# Mutations at the interface of a nanobody with UPF0102 protein DB32_004213

Target, UPF0102 protein DB32_004213 from Myxococcota (possibly a single domain): MLAMRTRAETGSEAEALVAAKLASQGFAILGRNVRVGRLELDVIARRGSMIVVCEVRARSSARIAEPVESIDRAKIARIRRATAQWLTTAGLGGVSVRFDAASVVFDQDPPRIEYYEEAF

Starting binder, a 116-residue nanobody: QVQLQESGGGLVQAGGSLRLSCVASGRISSSDLMVWFRQAPGKERKFVAAIVGSYTEYAESVKGRFTISRDNAKNTVHLQMNSLKPEDTAVYYCHSFGVATNKTYWGKGTQVTVSS

Backbone model:
């Protein structure tokens, strides 16, 4: 019997899968759903002096859409500002930051991850 | 506070097997990400395996030889290591991210030594 996924469960599962993918690339996970003001940073990970902030989108179908097209330019600016604020609060200096995007498509098991480095 | 405690390391001959355990105390749920990393002397820490929910992932170098699993009743993650090779010699670390606490956790590590 297949369990029904809610939108919240699908989003949480997508973030967990992206975190596992980042871990497989040697990143330690520093945060998920990190609130900075009114914005939420989806996944934050670190490998050495590099910080990755990854915006995650869950999708139910294989329809092609670039993650950047689904994130408006105002939100991109807010993500960059929120990241800078978070780094200050976390006391992290001497790091470089890379902004990635990922879509997790729940059309197969395991779900397919479409990962875009430096997406914005 | 969450603590991770690894066990099961030791000395084993090449071709042998070991089973590592990572026991989580505190507020790490069975749906949280659990990761095994390993670090050989003088080298960078490298990914070995991860589990989140029913999803598992493995480093290419260990696929087919290592199996990660979770025992939710005991809040424990295992790494079954078969067909061990000298290049598997390392300190093995358990890593997690606690969603409820929004914090990163590391164990102190367990030594695995594979002799030829």
């Amino acid at each position: 019997m297949l369990a029904m996924r809610t939108r919240a469960e699908t989003g949480s599962e997508a973030e967990a899968l992206v975190a596992a993918k980042l871990a497989s690339q040697g990143f330690a996970i520093l945060g998920r759903n990190v609130r900075v003001g009114r914005l939420e940073l989806d996944v934050i990970a670190r490998r050495g002096s590099m910080i990755v902030v990854c915006e995650v989108r869950a999708r139910s179908s294989a329809r092609i859409a670039e993650p950047v097209e689904s994130i408006d330019r105002a939100k991109i600016a807010r993500i960059r500002r929120a990241t800078a604020q978070w780094l200050t609060t976390a006391g992290l200096g001497g790091v470089s930051v890379r902004f990635d995007a990922a879509s997790v498509v729940f059309d197969q098991d395991p779900p397919r991850i479409e990962y875009y480095e430096e997406a914005f | 506070q969450v603590q991770l405690q690894e066990s099961g390391g030791g000395l084993v001959q090449a071709g042998g097997s070991l089973r590592l355990s990572c026991v989580a105390s505190g507020r790490i749920s069975s749906s949280d990400l659990m990761v095994w990393f390993r670090q050989a002397p003088g080298k960078e820490r490298k990914f070995v395996a991860a589990i989140v929910g029913s999803y598992t992932e493995y480093a290419e170098s260990v696929k087919g030889r290592f199996t990660i699993s979770r025992d939710n009743a005991k809040n424990t993650v295992h790494l079954q290591m078969n067909s061990l090779k000298p290049e598997d010699t390392a300190v093995y670390y358990c890593h997690s991210f606690g969603v409820a606490t929004n914090k990163t956790y590391w164990g102190k590590g367990t030594q695995v030594t594979v002799s030829s």

The site comprised a target helix (Ser12 to Ser24), a short loop and a strand region (Ala28 to Val34). Binder residues Leu33, Val35, Phe47, Val52, Tyr55 and Glu57 lay against the alanine-rich face of the helix, and Phe37 met the loop. The binder's His95, Phe97, Asn102, Thr104 and Trp106 engaged the strand through packing and hydrogen bonds to its backbone.

All structures and binding outcomes were computed rather than measured. A script made each variant from the best design so far, termed the incumbent. Residues were numbered sequentially along each chain, without an antibody numbering scheme.

## CDR3 and the target strand

When F97M was applied to the binder, predicted binding went down. Phe97 had rested on target Ile29, Leu30, Gly31 and Arg32, whereas methionine missed Leu30. Binder Thr104 picked up that contact but lost its hydrogen bond to the target Ile29 backbone. A flat ring probably covered this strand better than a flexible chain, and phenylalanine was retained.

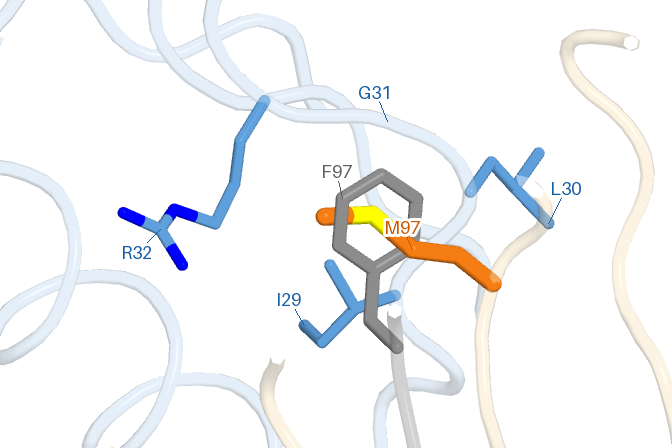
F97M is shown with the old side chain in gray, the new one in orange, and target Ile29, Leu30, Gly31 and Arg32 in blue. These views use one predicted model apiece and draw its polar contacts as dashes; the text follows the consensus of the predictions, so the two can differ.

Tighter binding was computed for V99A, which became the incumbent. Val99 in CDR3 had only grazed target Arg32, and alanine made no persistent contact with the target, so the contacts did not explain the gain.

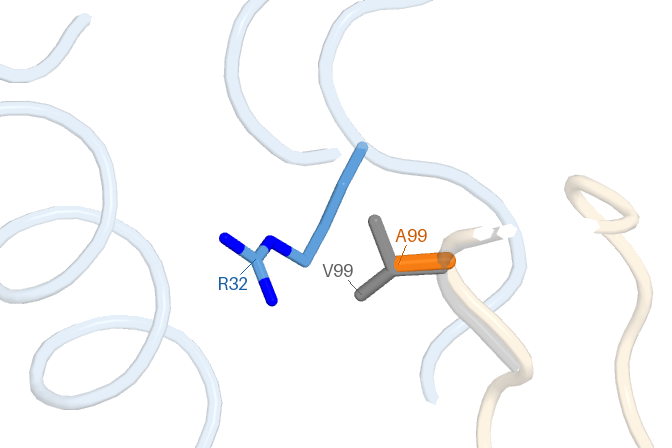
V99A is shown with target Arg32.

## The helix face and the adjoining strand

L33P with F97R was expected to lower affinity and was not kept. In CDR1, proline exchanged leucine's contacts with target Ala19 and Ala20 for Ala16 and Ile29. Binder Arg97 formed hydrogen bonds with target Leu30 and Arg32 but no longer packed against Leu30. Elsewhere, binder Asp32 gained a salt bridge to target Arg32, and binder Val52 reached target Leu17. The added polar bonds may not have repaid the altered packing and the cost of desolvating charges.

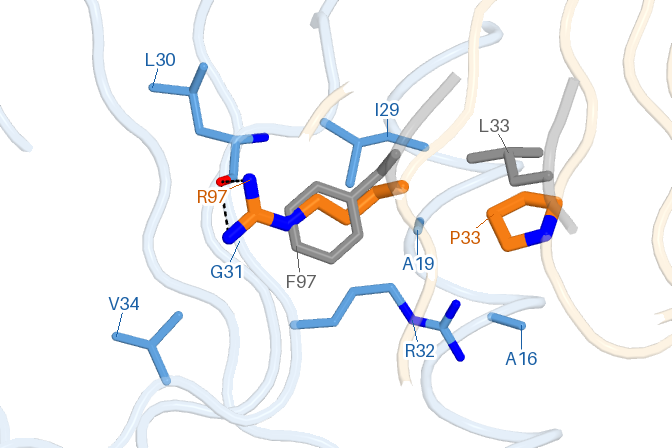
L33P and F97R are shown with target Ala16, Ala19, Ile29 to Arg32, and Val34.

V52R with F97W, compared with the incumbent, was predicted to reduce affinity sharply. Binder Val52 had touched target Ala16, and binder Phe97 the strand, but the variant could not be placed reliably on the target. Either larger side chain might have crowded this shallow surface.

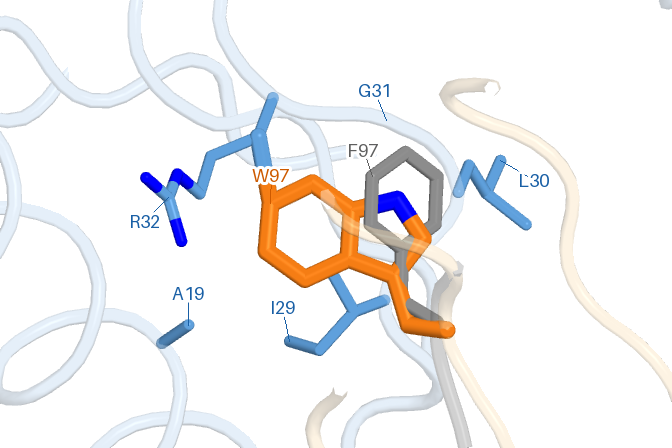
F97W is shown with target Ala19 and Ile29 to Arg32.

L33Y with Y55I seemed to hurt modelled binding severely. Binder Leu33 had covered target Ala19 and Ala20, and binder Tyr55 had lain on target Leu17 and Ala20. No dependable complex emerged, and because both mutations altered packing on the helix, neither could be singled out.

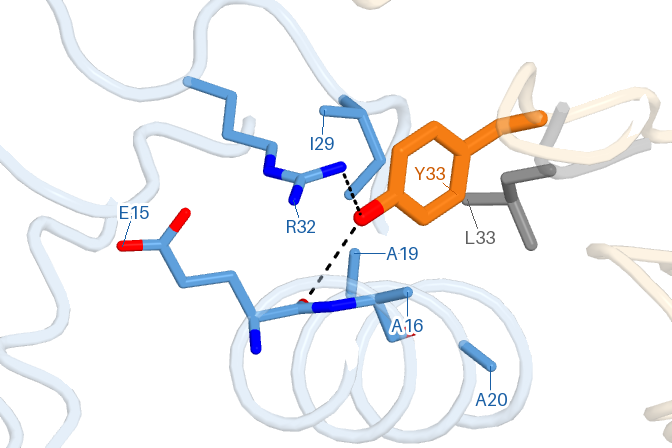
L33Y is shown with target Glu15, Ala16, Ala19, Ala20, Ile29 and Arg32.

Against the incumbent, the L33I variant lost heavily on predicted affinity. Leucine's packing on target Ala19 and Ala20 gave way to an uncertain binding mode. Isoleucine has the same size but branches nearer the backbone, which suggested that, in this background, shape mattered beyond hydrophobicity.

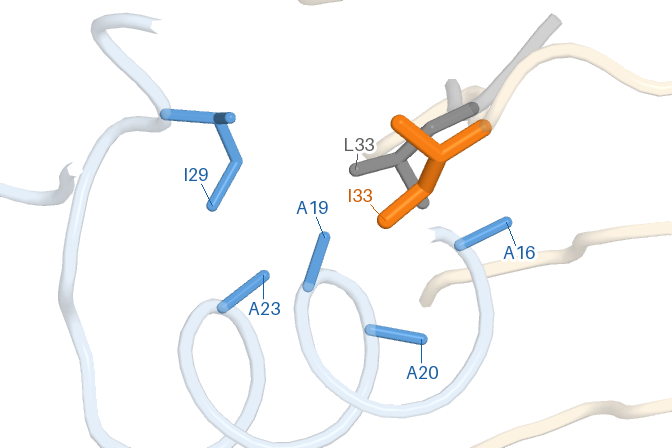
L33I is shown with target Ala16, Ala19, Ala20, Ala23 and Ile29.

When L33A and F97L were applied together, predicted binding fell steeply. The mutations shrank the binder side chains facing target Ala19 and Ala20 on the helix and Ile29 to Arg32 on the strand. No trustworthy arrangement was found, plausibly because nonpolar coverage was reduced on both halves of the site.

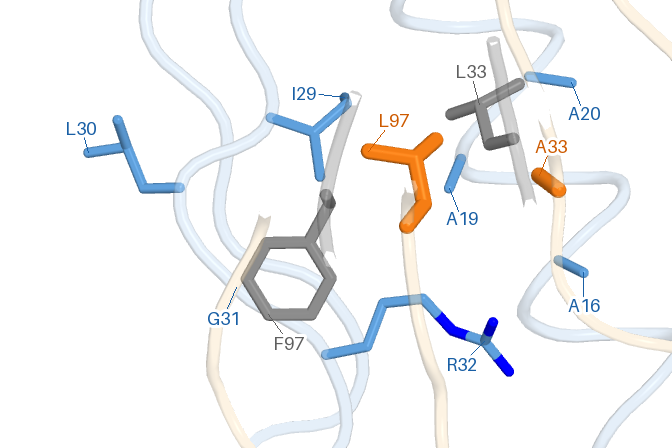
L33A and F97L are shown with target Ala16, Ala19, Ala20 and Ile29 to Arg32.

Much weaker binding was computed for L33W. The variant had no well-defined position on the target. Alanines let a partner approach a helix closely, so the space leucine had filled over target Ala19 and Ala20 was possibly too tight for an indole ring.

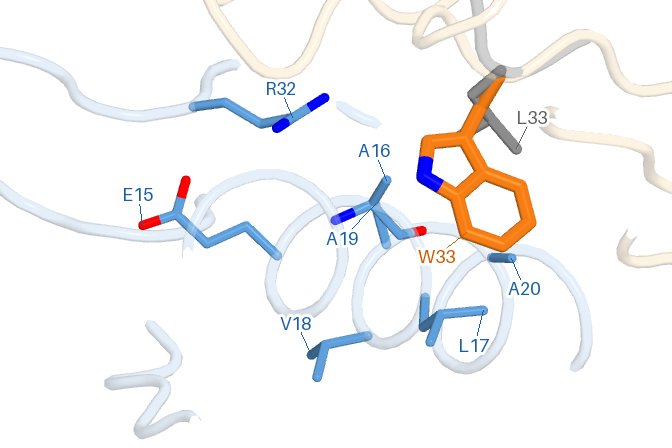
L33W, laid onto the earlier design's pose, is shown with target Glu15 to Ala20 and Arg32.

L33Q with V52I was expected to lower affinity greatly. The original binder residues had together covered target Ala16, Ala19 and Ala20, and the new contacts could not be established. Those methyl side chains offer no hydrogen-bond partner to glutamine, although the extra bulk at binder position 52 could also have contributed.

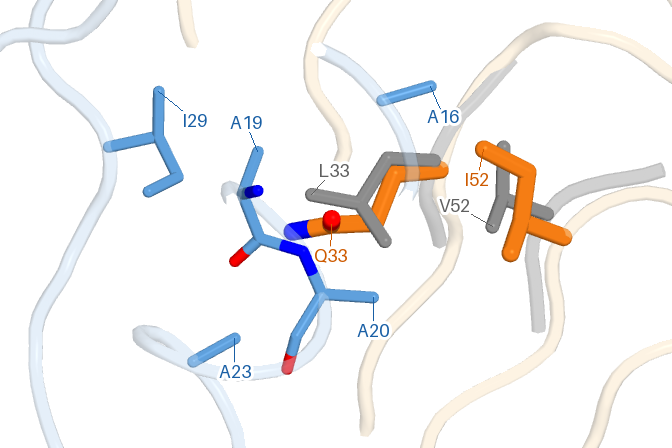
L33Q and V52I are shown with target Ala16, Ala19, Ala20, Ala23 and Ile29.

L33I with G98A, compared with the incumbent, was predicted to reduce affinity markedly. Binder Gly98 had made no lasting target contact, and the variant yielded no credible complex. Since L33I alone had behaved similarly, little could be inferred about G98A.

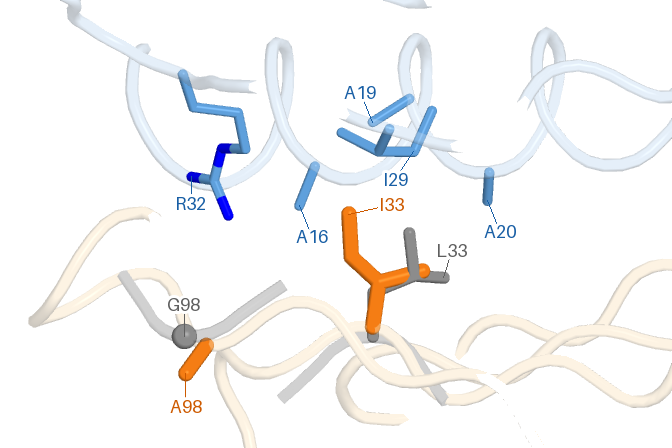
L33I and G98A are shown with target Ala16, Ala19, Ala20, Ile29 and Arg32.

Y55S appeared to hurt predicted binding badly. The CDR2 tyrosine had leaned on target Leu17 and Ala20, and with serine the binder's placement became unreliable. A short polar side chain presumably could not cover this nonpolar patch.

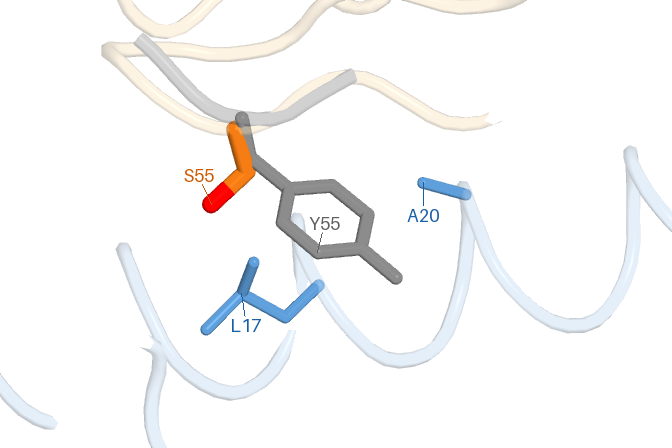
Y55S is shown with target Leu17 and Ala20.

Against the incumbent, the variant carrying F97V and T104L lost by a wide margin on computed affinity. Valine removed the ring that had spanned target Ile29 to Arg32, and leucine lacked the hydroxyl with which binder Thr104 could bond to the target Ile29 backbone. Either loss might explain why no convincing complex formed in the model. The incumbent still carried only V99A.

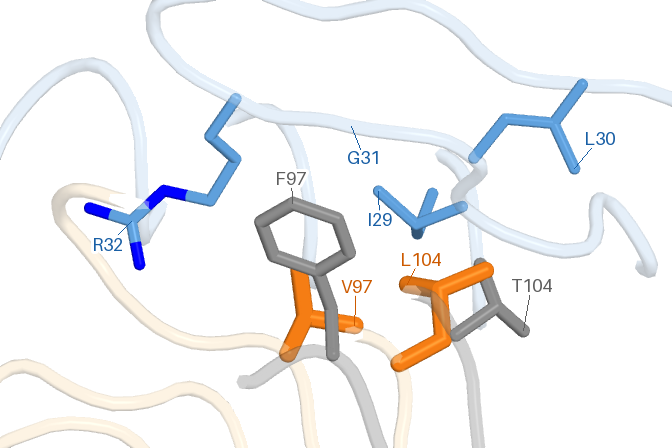
F97V and T104L are shown with target Ile29 to Arg32.

## The CDR loops around the site

When G53F and N102Q were applied, predicted binding went up, and both were carried forward. Binder Phe53 packed against target Glu13 and Ala16, where glycine had made no stable contact. Binder Asn102 had only brushed target Gly31, Arg32 and Val34 in the incumbent, whereas the longer glutamine bonded to the Arg32 backbone. The backbone of binder Ser31 also gained a hydrogen bond to target Arg32. Binder Tyr55 left target Ala20, bonded to Glu13 and touched Pro111. Wider helix coverage and better reach to the strand could both have helped, but neither mutation was tested alone.

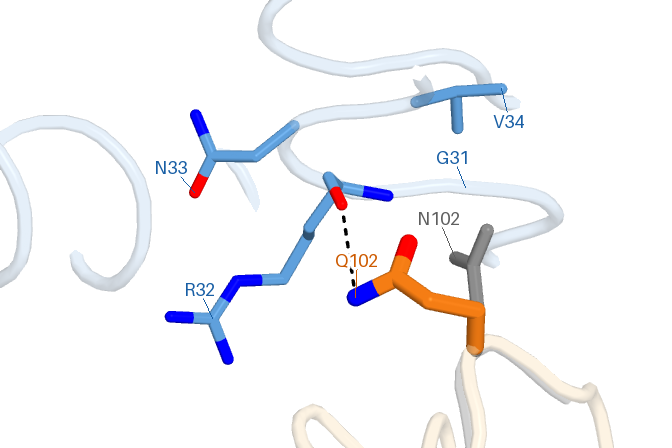
N102Q is shown with target Gly31, Arg32, Asn33 and Val34.

Far weaker binding was computed for A99G with T104I. Binder position 99 remained in marginal contact with target Arg32, while binder Ile104 traded threonine's hydrogen bond to the target Ile29 backbone for packing on Leu30. Binder His95 also lost its bond to that backbone, and both it and binder Trp106 came away from target Ala28. This pattern pointed to a loosened hold on the strand, although added loop flexibility from glycine could not be excluded.

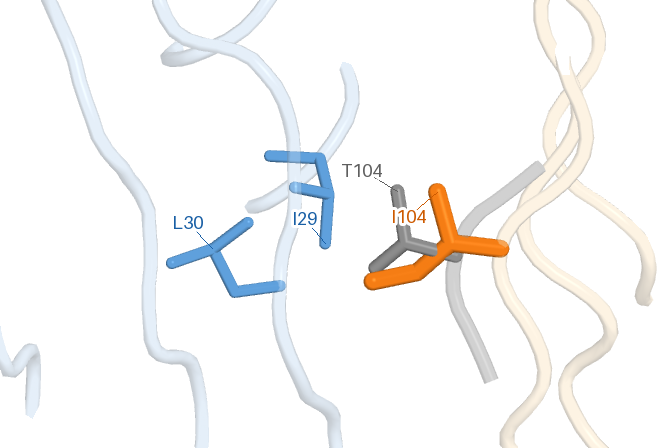
T104I is shown with target Ile29 and Leu30.

V52E with A99T was expected to lower affinity drastically. Binder Val52 had sat on target Ala16 and binder Ala99 had skimmed target Arg32, but the variant's orientation was unresolved. Burying a carboxylate against alanine was a plausible penalty, though it was not separated from the effect of threonine.

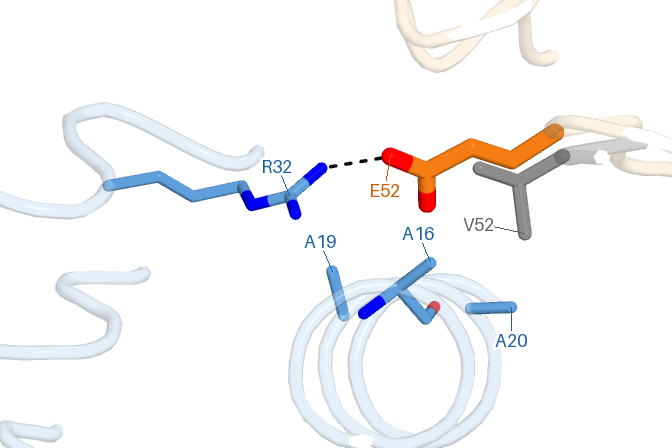
V52E is shown with target Ala16, Ala19, Ala20 and Arg32.

S31T with Y55V, compared with the incumbent, was predicted to reduce affinity strongly. Binder Thr31 preserved the backbone hydrogen bond to target Arg32. Binder Val55 kept target Leu17, now also touched by binder Val52, but lost tyrosine's bond to target Glu13 and its packing on Pro110 and Pro111. The shorter reach at position 55 was therefore the likelier cause.

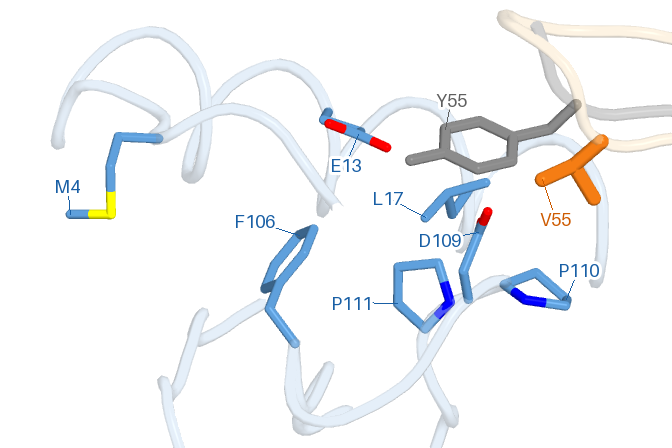
Y55V is shown with target residues including Glu13, Leu17, Pro110 and Pro111.

L33I with Y55H seemed to help modelled binding, and this variant became the incumbent. Binder Ile33 touched target Ala19, Ala20 and Ile29, as leucine had in the preceding incumbent. Binder His55 retained target Leu17 but gave up Glu13, Pro110 and Pro111, so the contacts did not account for the gain. Valine had lost the same partners, hinting that a ring at position 55 mattered more than those contacts. The contrast with L33I alone suggested that isoleucine's effect depended on binder His55, Phe53 or Gln102.

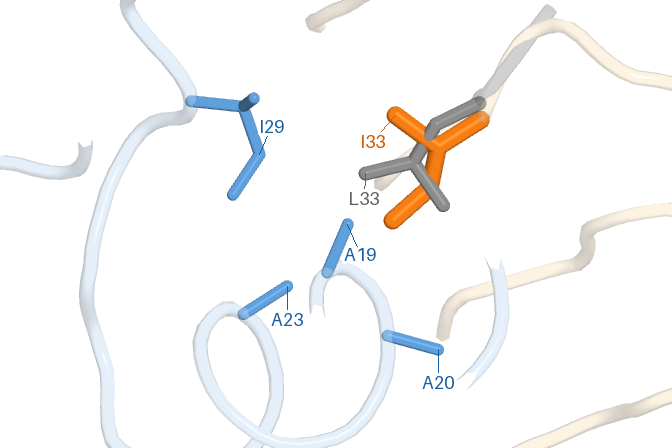
L33I is shown with target Ala19, Ala20, Ala23 and Ile29.

Against the incumbent, the A99V variant won on predicted affinity and was kept. The restored valine packed against target Arg32, which alanine had scarcely reached. Because the opposite mutation had been favored earlier, the intervening changes may have settled that arginine or CDR3 into a position where the larger side chain was useful.

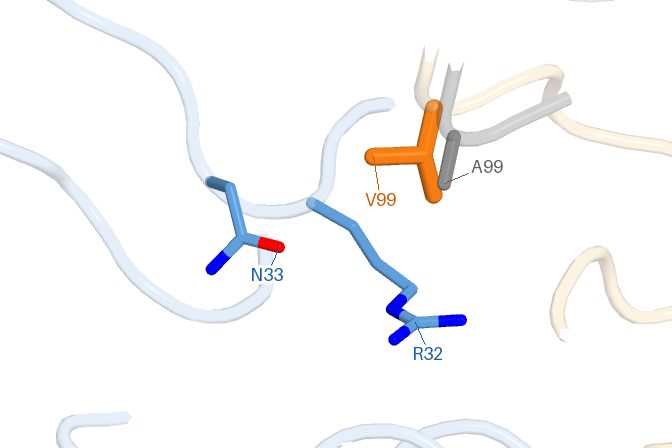
A99V is shown with target Arg32 and Asn33.

## The interface as a whole

The best design overall was this last variant: QVQLQESGGGLVQAGGSLRLSCVASGRISSSDIMVWFRQAPGKERKFVAAIVFSHTEYAESVKGRFTISRDNAKNTVHLQMNSLKPEDTAVYYCHSFGVATQKTYWGKGTQVTVSS

It differed from the start by L33I, G53F, Y55H and N102Q, with position 99 returned to valine. Its predicted binding was far better than that of the starting design, and its interface was modelled with confidence.

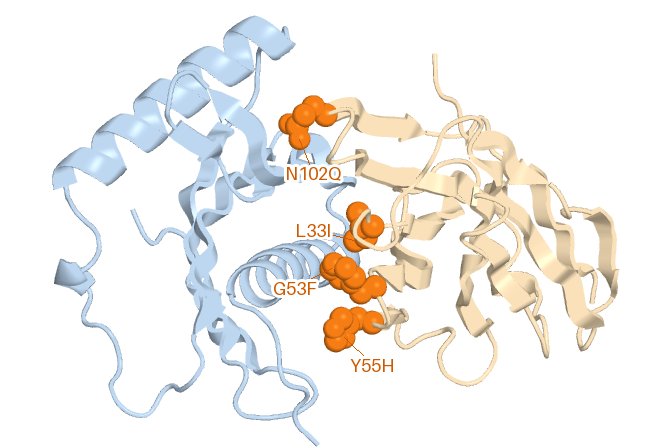
The whole final complex is shown with the target in pale blue, the binder in pale orange and the side chains that differ from the start as orange spheres.

On the helix, the predictions favored closely fitted nonpolar coverage. Binder position 33 suited a medium aliphatic side chain over target Ala19 and Ala20, with leucine or isoleucine depending on the background. In CDR2, the preferred combination was Val52 over target Ala16, Phe53 over target Glu13 and Ala16, and a ring at 55 against target Leu17. Binder Val35, Phe37, Phe47 and Glu57 completed this side of the interface but were never varied.

On the strand, the predictions favored phenylalanine at binder position 97, flanked by polar groups able to reach the target backbone: His95 at target Ile29 and Gln102 at target Arg32. That arginine was also held by the binder's Ser31 backbone and Val99, while binder Trp106 covered target Ala28. Threonine remained the safer choice at binder position 104, although its hydrogen bond was not among the final contacts.

The predictions disfavored variants with very small, bulky or polar residues or proline at binder position 33, charge at 52, non-aromatic residues at 55, replacements for Phe97, or aliphatic residues at 104. Many of these mutations were seen only in pairs, so their individual costs remained uncertain. The reversals at positions 33 and 99 suggested that a rejected residue could be worth retesting once other parts of the interface had changed.